The target is a glutathione S-transferase from Panicoideae.

Target sequence: MARFWAAYIDDKLLSSFLTTSTGKTDEERAEGRRQSSAAAEVLEEALKEYSKGRLFFGGDSVGYVDIVLGGFIPWLRLIDRSTGSKQFDAGMTPLLAAWLEHFGSLDAAKAVMPDLERLVAESDRVL

Starting nanobody, numbered sequentially along the chain: DVQLQASGGGSVQAGGSLRLSCVASQNIGDDYLMGWYRQVPGSQRERVALIYYDDTYYAGSVEGRFTISRDNAKNSIYLQMNNLKPEDSAVYYCRALDSRSYWGQGTQVTVSS

Backbone model:
Amino acid sequence: MARFWAAYIDDKLLSSFLTTSTGKTDEERAEGRRQSSAAAEVLEEALKEYSKGRLFFGGDSVGYVDIVLGGFIPWLRLIDRSTGSKQFDAGMTPLLAAWLEHFGSLDAAKAVMPDLERLVAESDRVL
Amino acid sequence: DVQLQASGGGSVQAGGSLRLSCVASQNIGDDYLMGWYRQVPGSQRERVALIYYDDTYYAGSVEGRFTISRDNAKNSIYLQMNNLKPEDSAVYYCRALDSRSYWGQGTQVTVSS
């Protein structure tokens, strides 16, 4: 269960965020945003299923999927700022929007953020 | 622009097996999230199985009984359904997702006691 979602996040969010960040035309960047928004909707479905009305993919506590997704938060925030719109929009993905607010403030999230920042920097250079 | 055609439904006794097929009108790559969903009239559509590259997900109610697979050369995904139960009776839909969500027409599965 957790392995599927971790693999999906690591591949789909990485590729869609890379396209959003480094696409050469406005349409390429918009396609990246559409792909990340579609992925966010599927992750919203998964969060609804796993959290059972609680905070995290792990339920009451941080689980493996939360850590994998949490590692993308710095990149997600950069995209939100640069586009002026939210990837985890509360209207479309309310559970992920709330997840982002809660998880993004935790000490566990801070522990994974440097690794993602390194990966984002490498992805930007690989263009 | 992707069209999906699901087939292979039918009637079967409890304990029996069926194999559903879903053929895409265009080349679908491993980077599409593909899946099977099912719906009983009056209920919300529920996720049954997903495939992304070689990774698979199953709903708890079908895990160990159902197997999703992909054949990219045929632009197809499959759902092998073994040890069928009456509660598996539903219309089954296939889905392909990249930046848009594409749905096939349903195929009816009916499992008799």

All structures and binding changes here are computed predictions, not laboratory measurements.

Suppose p.Ser99Tyr is introduced into the nanobody's CDR3. What happens to binding?

Result: Predicted binding decreases sharply. Ser99 hydrogen-bonds to target Glu31 and lies against Arg34 and Gln35, whereas the tyrosine design cannot be placed reliably. The ring may be too bulky for this spot. The starting design remains the running best.

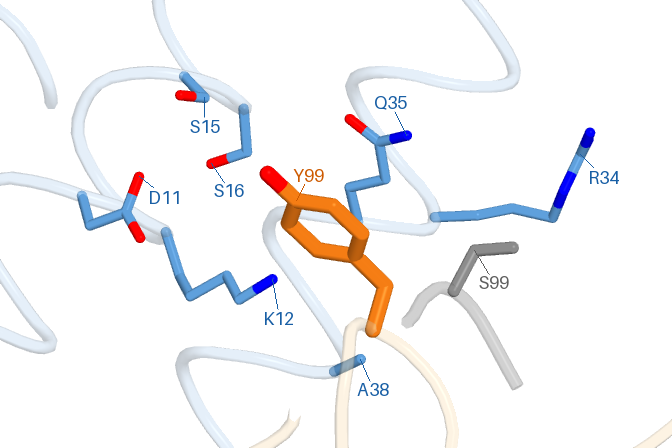
Close-up of p.Ser99Tyr with target Arg34, Gln35 and Ala38, showing the old side chain in gray, the new one in orange and target residues in blue. Here and below, any dashes link polar atoms that lie close in one sampled model; the text goes by what most predictions agree on, which may be fewer bonds.

Is binding to the target diminished in the CDR1 variant p.Leu33Gln?

Result: Yes, it is predicted to be greatly diminished. Leu33 nestles against target Phe4, Tyr8 and Val42. Glutamine touches only Phe4, and the nanobody docks differently. A polar amide probably suits this hydrophobic patch poorly, and Leu33 stays.

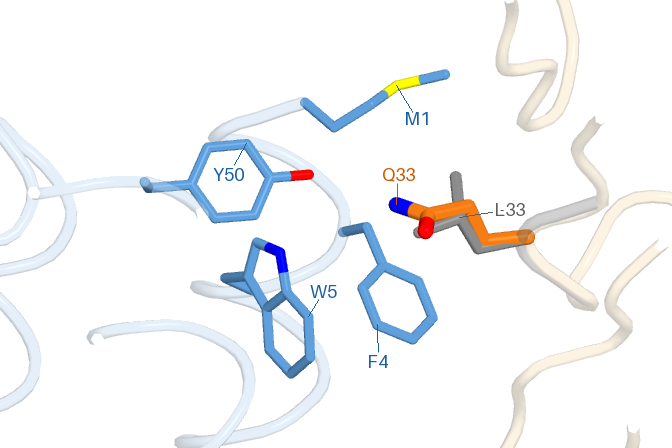
Superimposed view of p.Leu33Gln with target Met1, Phe4, Trp5 and Tyr50.

How does the CDR2 variant p.Leu50Ile fare against the target compared with the running best?

Result: It fares worse in the prediction. Both side chains rest on target Phe4 and Trp5. Elsewhere, binder Tyr57 gains packing against target Glu49, while binder Leu33 loses Phe4. Isoleucine branches closer to the backbone, which may unsettle the fit around these rings, so leucine is retained.

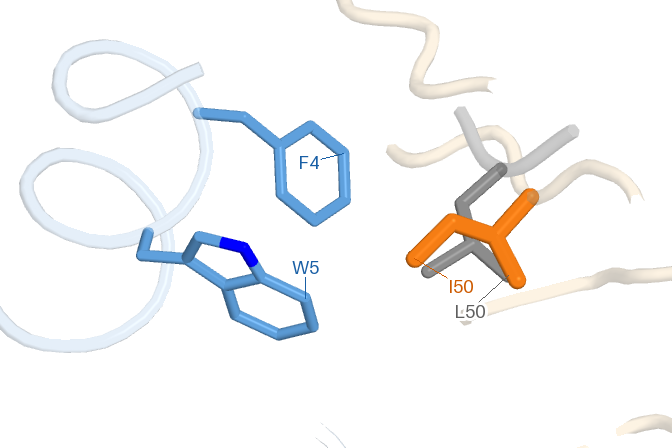
Close-up of p.Leu50Ile with target Phe4 and Trp5.

Does p.Arg95Asp, in CDR3, make the binder–target association less stable?

Result: Yes, the modelled association becomes far less stable. Arg95 forms a salt bridge with target Glu45, and with aspartate no dependable docking arrangement emerges. Losing the positive charge is a likely cause, perhaps compounded by placing an acid opposite an acid. Arg95 stays.

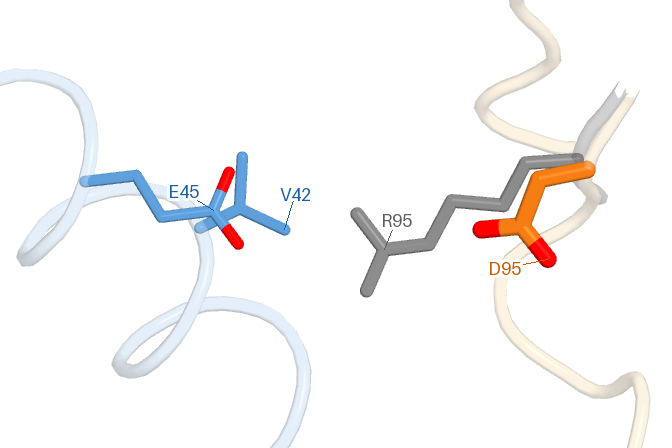
Superimposed view of p.Arg95Asp with target Val42 and Glu45.

Determine whether binding rises after p.Asp55Gln in CDR2.

Result: No, predicted binding falls. Asp55 forms a salt bridge with target Arg3 and touches Phe4. Neutral glutamine keeps Phe4 and reaches Ala7, but that apparently does not make up for the lost charge pair. The running best is unchanged.

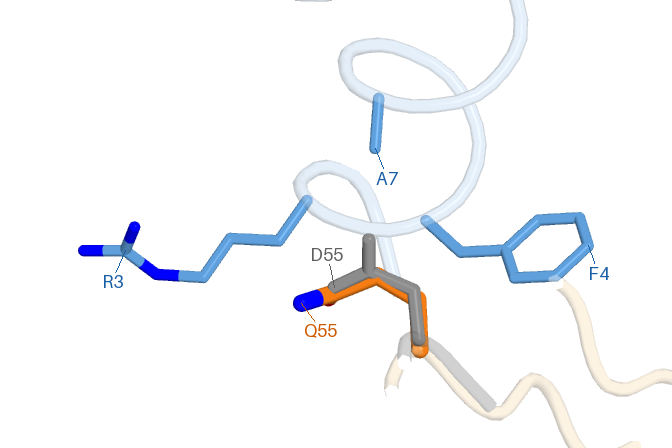
Close-up of p.Asp55Gln with target Arg3, Phe4 and Ala7.

If p.Asp55Ala went into the binder, would the complex be more or less stable?

Result: Less stable, by prediction. Alanine also keeps the contact with target Phe4 and gives up the bridge to Arg3. That a small and a longer neutral residue both fall short suggests the charge helps in the starting design, which remains the running best.

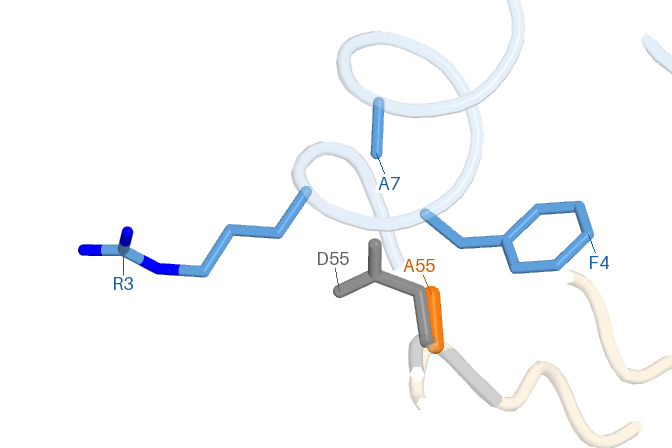
Close-up of p.Asp55Ala with target Arg3, Phe4 and Ala7.

Suppose p.Asp31Glu is introduced into CDR1. What happens to binding?

Result: Predicted binding stays put. Binder Asp31 makes a backbone hydrogen bond with target Lys12, which glutamate merely grazes. Binder Tyr52 also loses its packing on target Lys12, and binder Tyr57 on target Met1. These contacts seem to matter little, and the substitution is not kept.

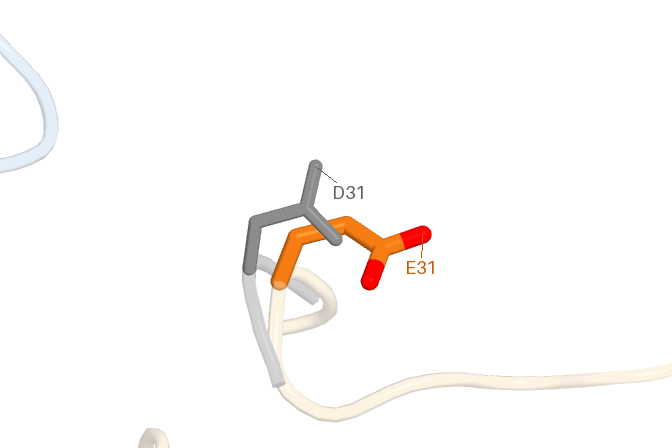
Close-up of p.Asp31Glu, with no target residue near enough to draw.

Is binding to the target diminished in the CDR3 variant p.Arg95Met?

Result: Yes, predicted binding is greatly diminished, and the model finds no trustworthy placement. Methionine is long and flexible like arginine but cannot form the salt bridge to target Glu45. Together with the aspartate design, this suggests that the positive charge itself matters. Arg95 stays.

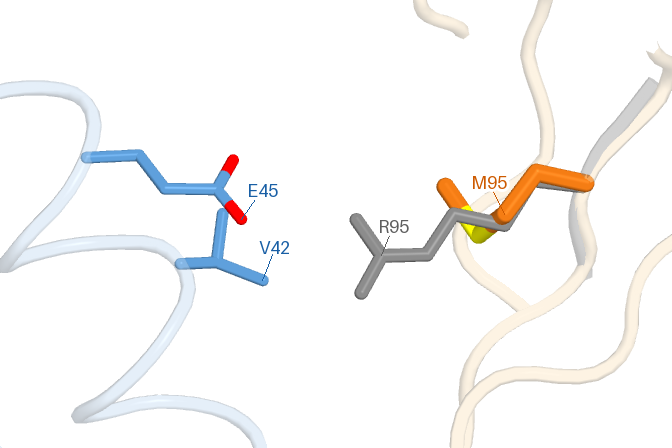
Superimposed view of p.Arg95Met with target Val42 and Glu45.

How does the CDR3 variant p.Leu97Val fare compared with the running best?

Result: It is predicted to fare better. Leucine and valine both contact target Ala38 and Val42, so the contacts do not explain the gain. The shorter hydrophobic side chain may simply sit more comfortably against the helix. This design becomes the running best.

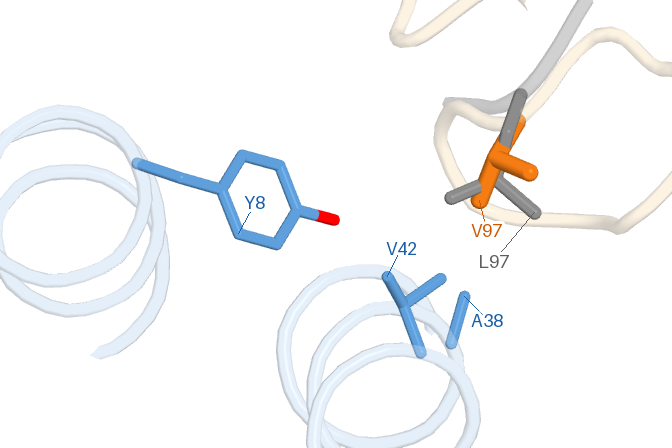
Close-up of p.Leu97Val with target Tyr8, Ala38 and Val42.

Do p.Asp31Tyr in CDR1 and p.Ser99Val in CDR3 together make the association less stable?

Result: Yes, the computed association becomes less stable. Tyr31 preserves the backbone hydrogen bond with target Lys12. Val99 touches target Glu31 and Gln35 but loses serine's hydrogen bond to Glu31 and its contact with Arg34. Binder Asp98 trades an unfavorable closeness to target Glu31 for a salt bridge with Lys12. The missing hydroxyl may be the cost, but neither substitution is tested alone, and neither is kept.

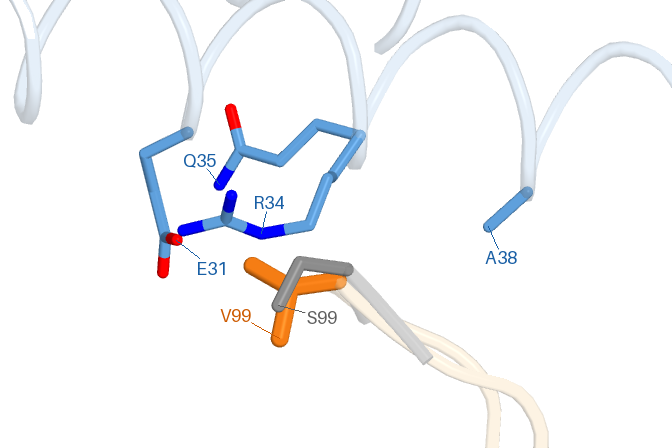
Close-up of p.Ser99Val with target Glu31, Arg34, Gln35 and Ala38.

Determine whether binding rises after p.Asp55Ser and p.Tyr57Asp, both in CDR2.

Result: Yes, predicted binding rises. In the running best, Asp55 already lacks its bridge to target Arg3, so serine may give up little, and it keeps the Phe4 contact. Tyr57 touches target Met1 and Phe4 and hydrogen-bonds to Glu49; Asp57 retains Phe4 and hydrogen-bonds to Trp5 and Tyr50 instead. Binder Arg47, in the framework, gains a hydrogen bond to target Tyr50 but loses its salt bridge to Glu45, and binder Val97 slips off target Ala38. The new hydrogen bonds may account for the gain, though credit belongs to the pair. Both enter the running best.

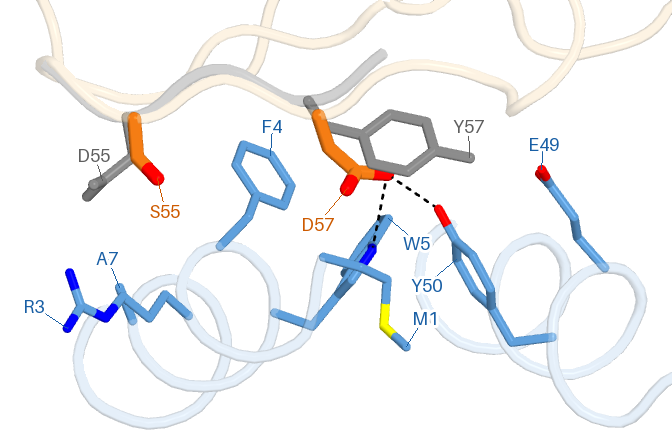
Close-up of p.Tyr57Asp and p.Asp55Ser with target Arg3, Phe4, Trp5, Glu49 and Tyr50.

If p.Leu33Val in CDR1 and p.Ser55Leu in CDR2 went into the binder, would the complex be more or less stable?

Result: Less stable, according to the model. Val33 keeps target Tyr8 but loses Phe4 and Val42, while Leu55 adds Arg3 to its Phe4 contact. Binder Tyr37 newly touches target Glu45, and binder Gly60 gains a backbone hydrogen bond with target Glu49, but binder Arg47 loses target Tyr50. Valine may underfill the hydrophobic patch, although the two effects cannot be separated. Both substitutions are dropped.

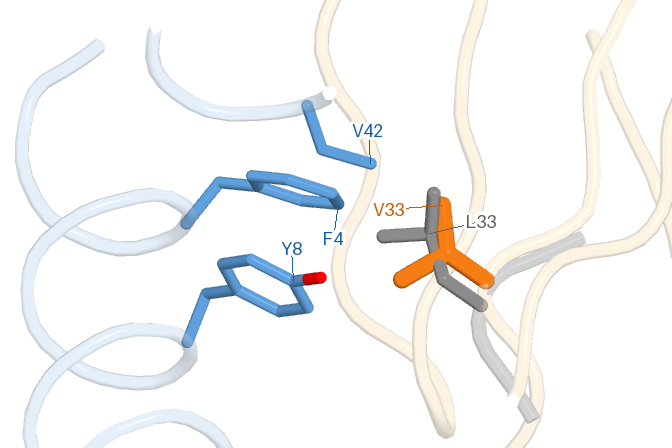
Close-up of p.Leu33Val with target Phe4, Tyr8 and Val42.

Suppose p.Asp31Asn is introduced into CDR1. What happens to binding?

Result: Binding is expected to stay about level. The backbone hydrogen bond with target Lys12 gives way to a glancing contact, as it does with glutamate. Neither that bond nor the negative charge appears essential, and the running best keeps Asp31.

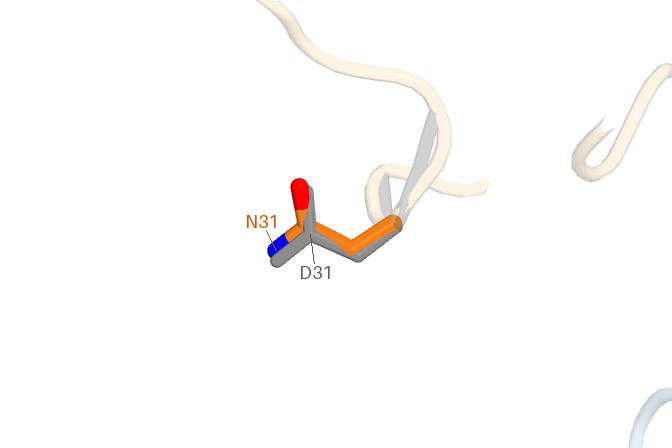
Close-up of p.Asp31Asn, with no target residue within drawing range.

Is binding to the target diminished in the CDR2 variant p.Thr56Ile?

Result: No, predicted binding is essentially undiminished. Either side chain only brushes target Phe4, so added hydrophobicity probably has little to act on. Binder Val97 regains target Ala38, while binder Asp57 loses its hydrogen bond to target Trp5. Thr56 stays.

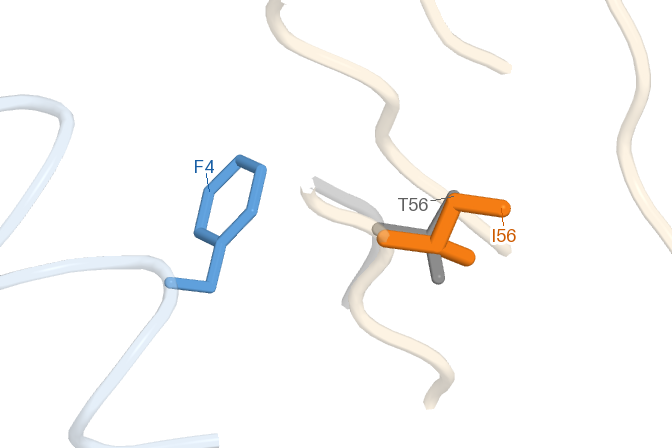
Close-up of p.Thr56Ile with target Phe4.

How does the CDR2 variant p.Tyr52His fare compared with the running best?

Result: It fares about equally in the prediction. Like tyrosine, histidine lies against target Phe4, Tyr8, Asp11 and Lys12 and hydrogen-bonds to Asp11. A flat ring with a hydrogen-bond donor seems sufficient here. The running best retains Tyr52.

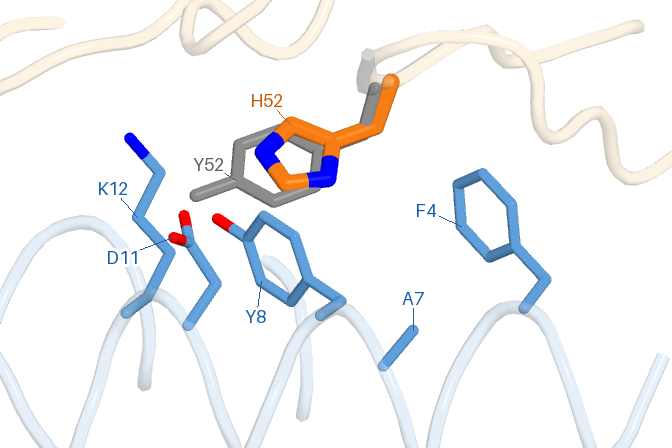
Close-up of p.Tyr52His with target Phe4, Tyr8, Asp11 and Lys12.

Does p.Asp98Leu, in CDR3, make the binder–target association less stable?

Result: No, the predicted association becomes more stable. Asp98 only skims target Gln35 and Ala38, whereas leucine settles against Gln35. Binder Val97 recovers target Ala38, though binder Asp57 loses its bond to target Trp5, and binder Ser99 its packing on target Arg34 and Gln35. Better packing may help, as may removing an acid that sits near target Glu31 in the starting design. The substitution is kept.

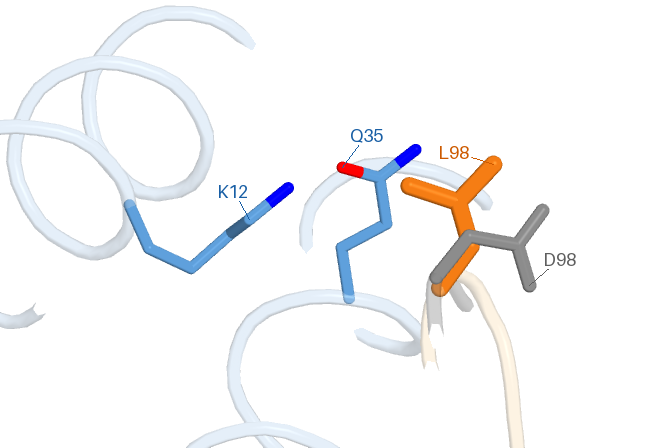
Close-up of p.Asp98Leu with target Lys12 and Gln35.

The best design overall carries p.Asp55Ser, p.Tyr57Asp, p.Leu97Val and p.Asp98Leu. Its interface is modelled with confidence, and its predicted binding is far better than at the start.

Final sequence: DVQLQASGGGSVQAGGSLRLSCVASQNIGDDYLMGWYRQVPGSQRERVALIYYDSTDYAGSVEGRFTISRDNAKNSIYLQMNNLKPEDSAVYYCRAVLSRSYWGQGTQVTVSS

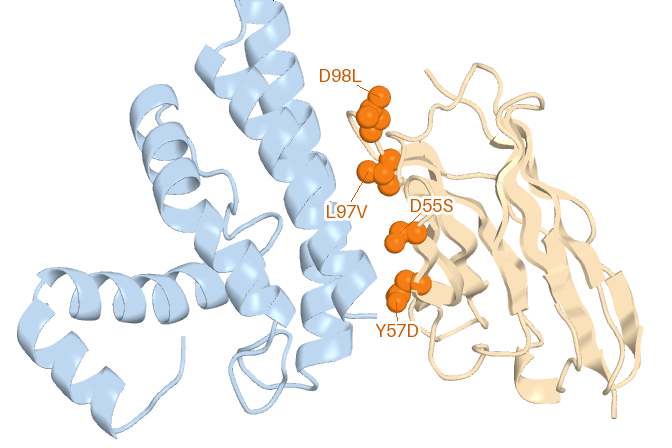
The final complex, with the target in pale blue, the binder in pale orange and side chains that differ from the start as orange spheres.

Against this largely helical surface, the predictions favor a hydrophobic center with polar partners around it. Leucines at binder positions 33 and 50 cover target Phe4, Trp5, Tyr8 and Val42, and a hydrogen-bonding ring at binder position 52, tyrosine or histidine, meets target Asp11. In CDR3, they favor Arg95 paired with target Glu45, compact Val97 on target Ala38 and Val42, Leu98 on target Gln35, and small, polar Ser99 bonded to target Glu31.

They also favor binder Ser55 and Asp57 as a pair beside target Phe4, with Asp57 bonded to target Tyr50. The framework contributes contacts too, though these go untested: binder Arg47 engages target Glu49 and Tyr50, and binder Tyr37 bonds to target Glu45. Binder positions 31 and 56 tolerate the single substitutions tried.

The predictions argue most strongly against removing the positive charge at binder position 95, placing a polar amide at 33 or putting a bulky ring at 99. They also disfavor isoleucine at 50 and, in the starting design, glutamine or alanine at 55.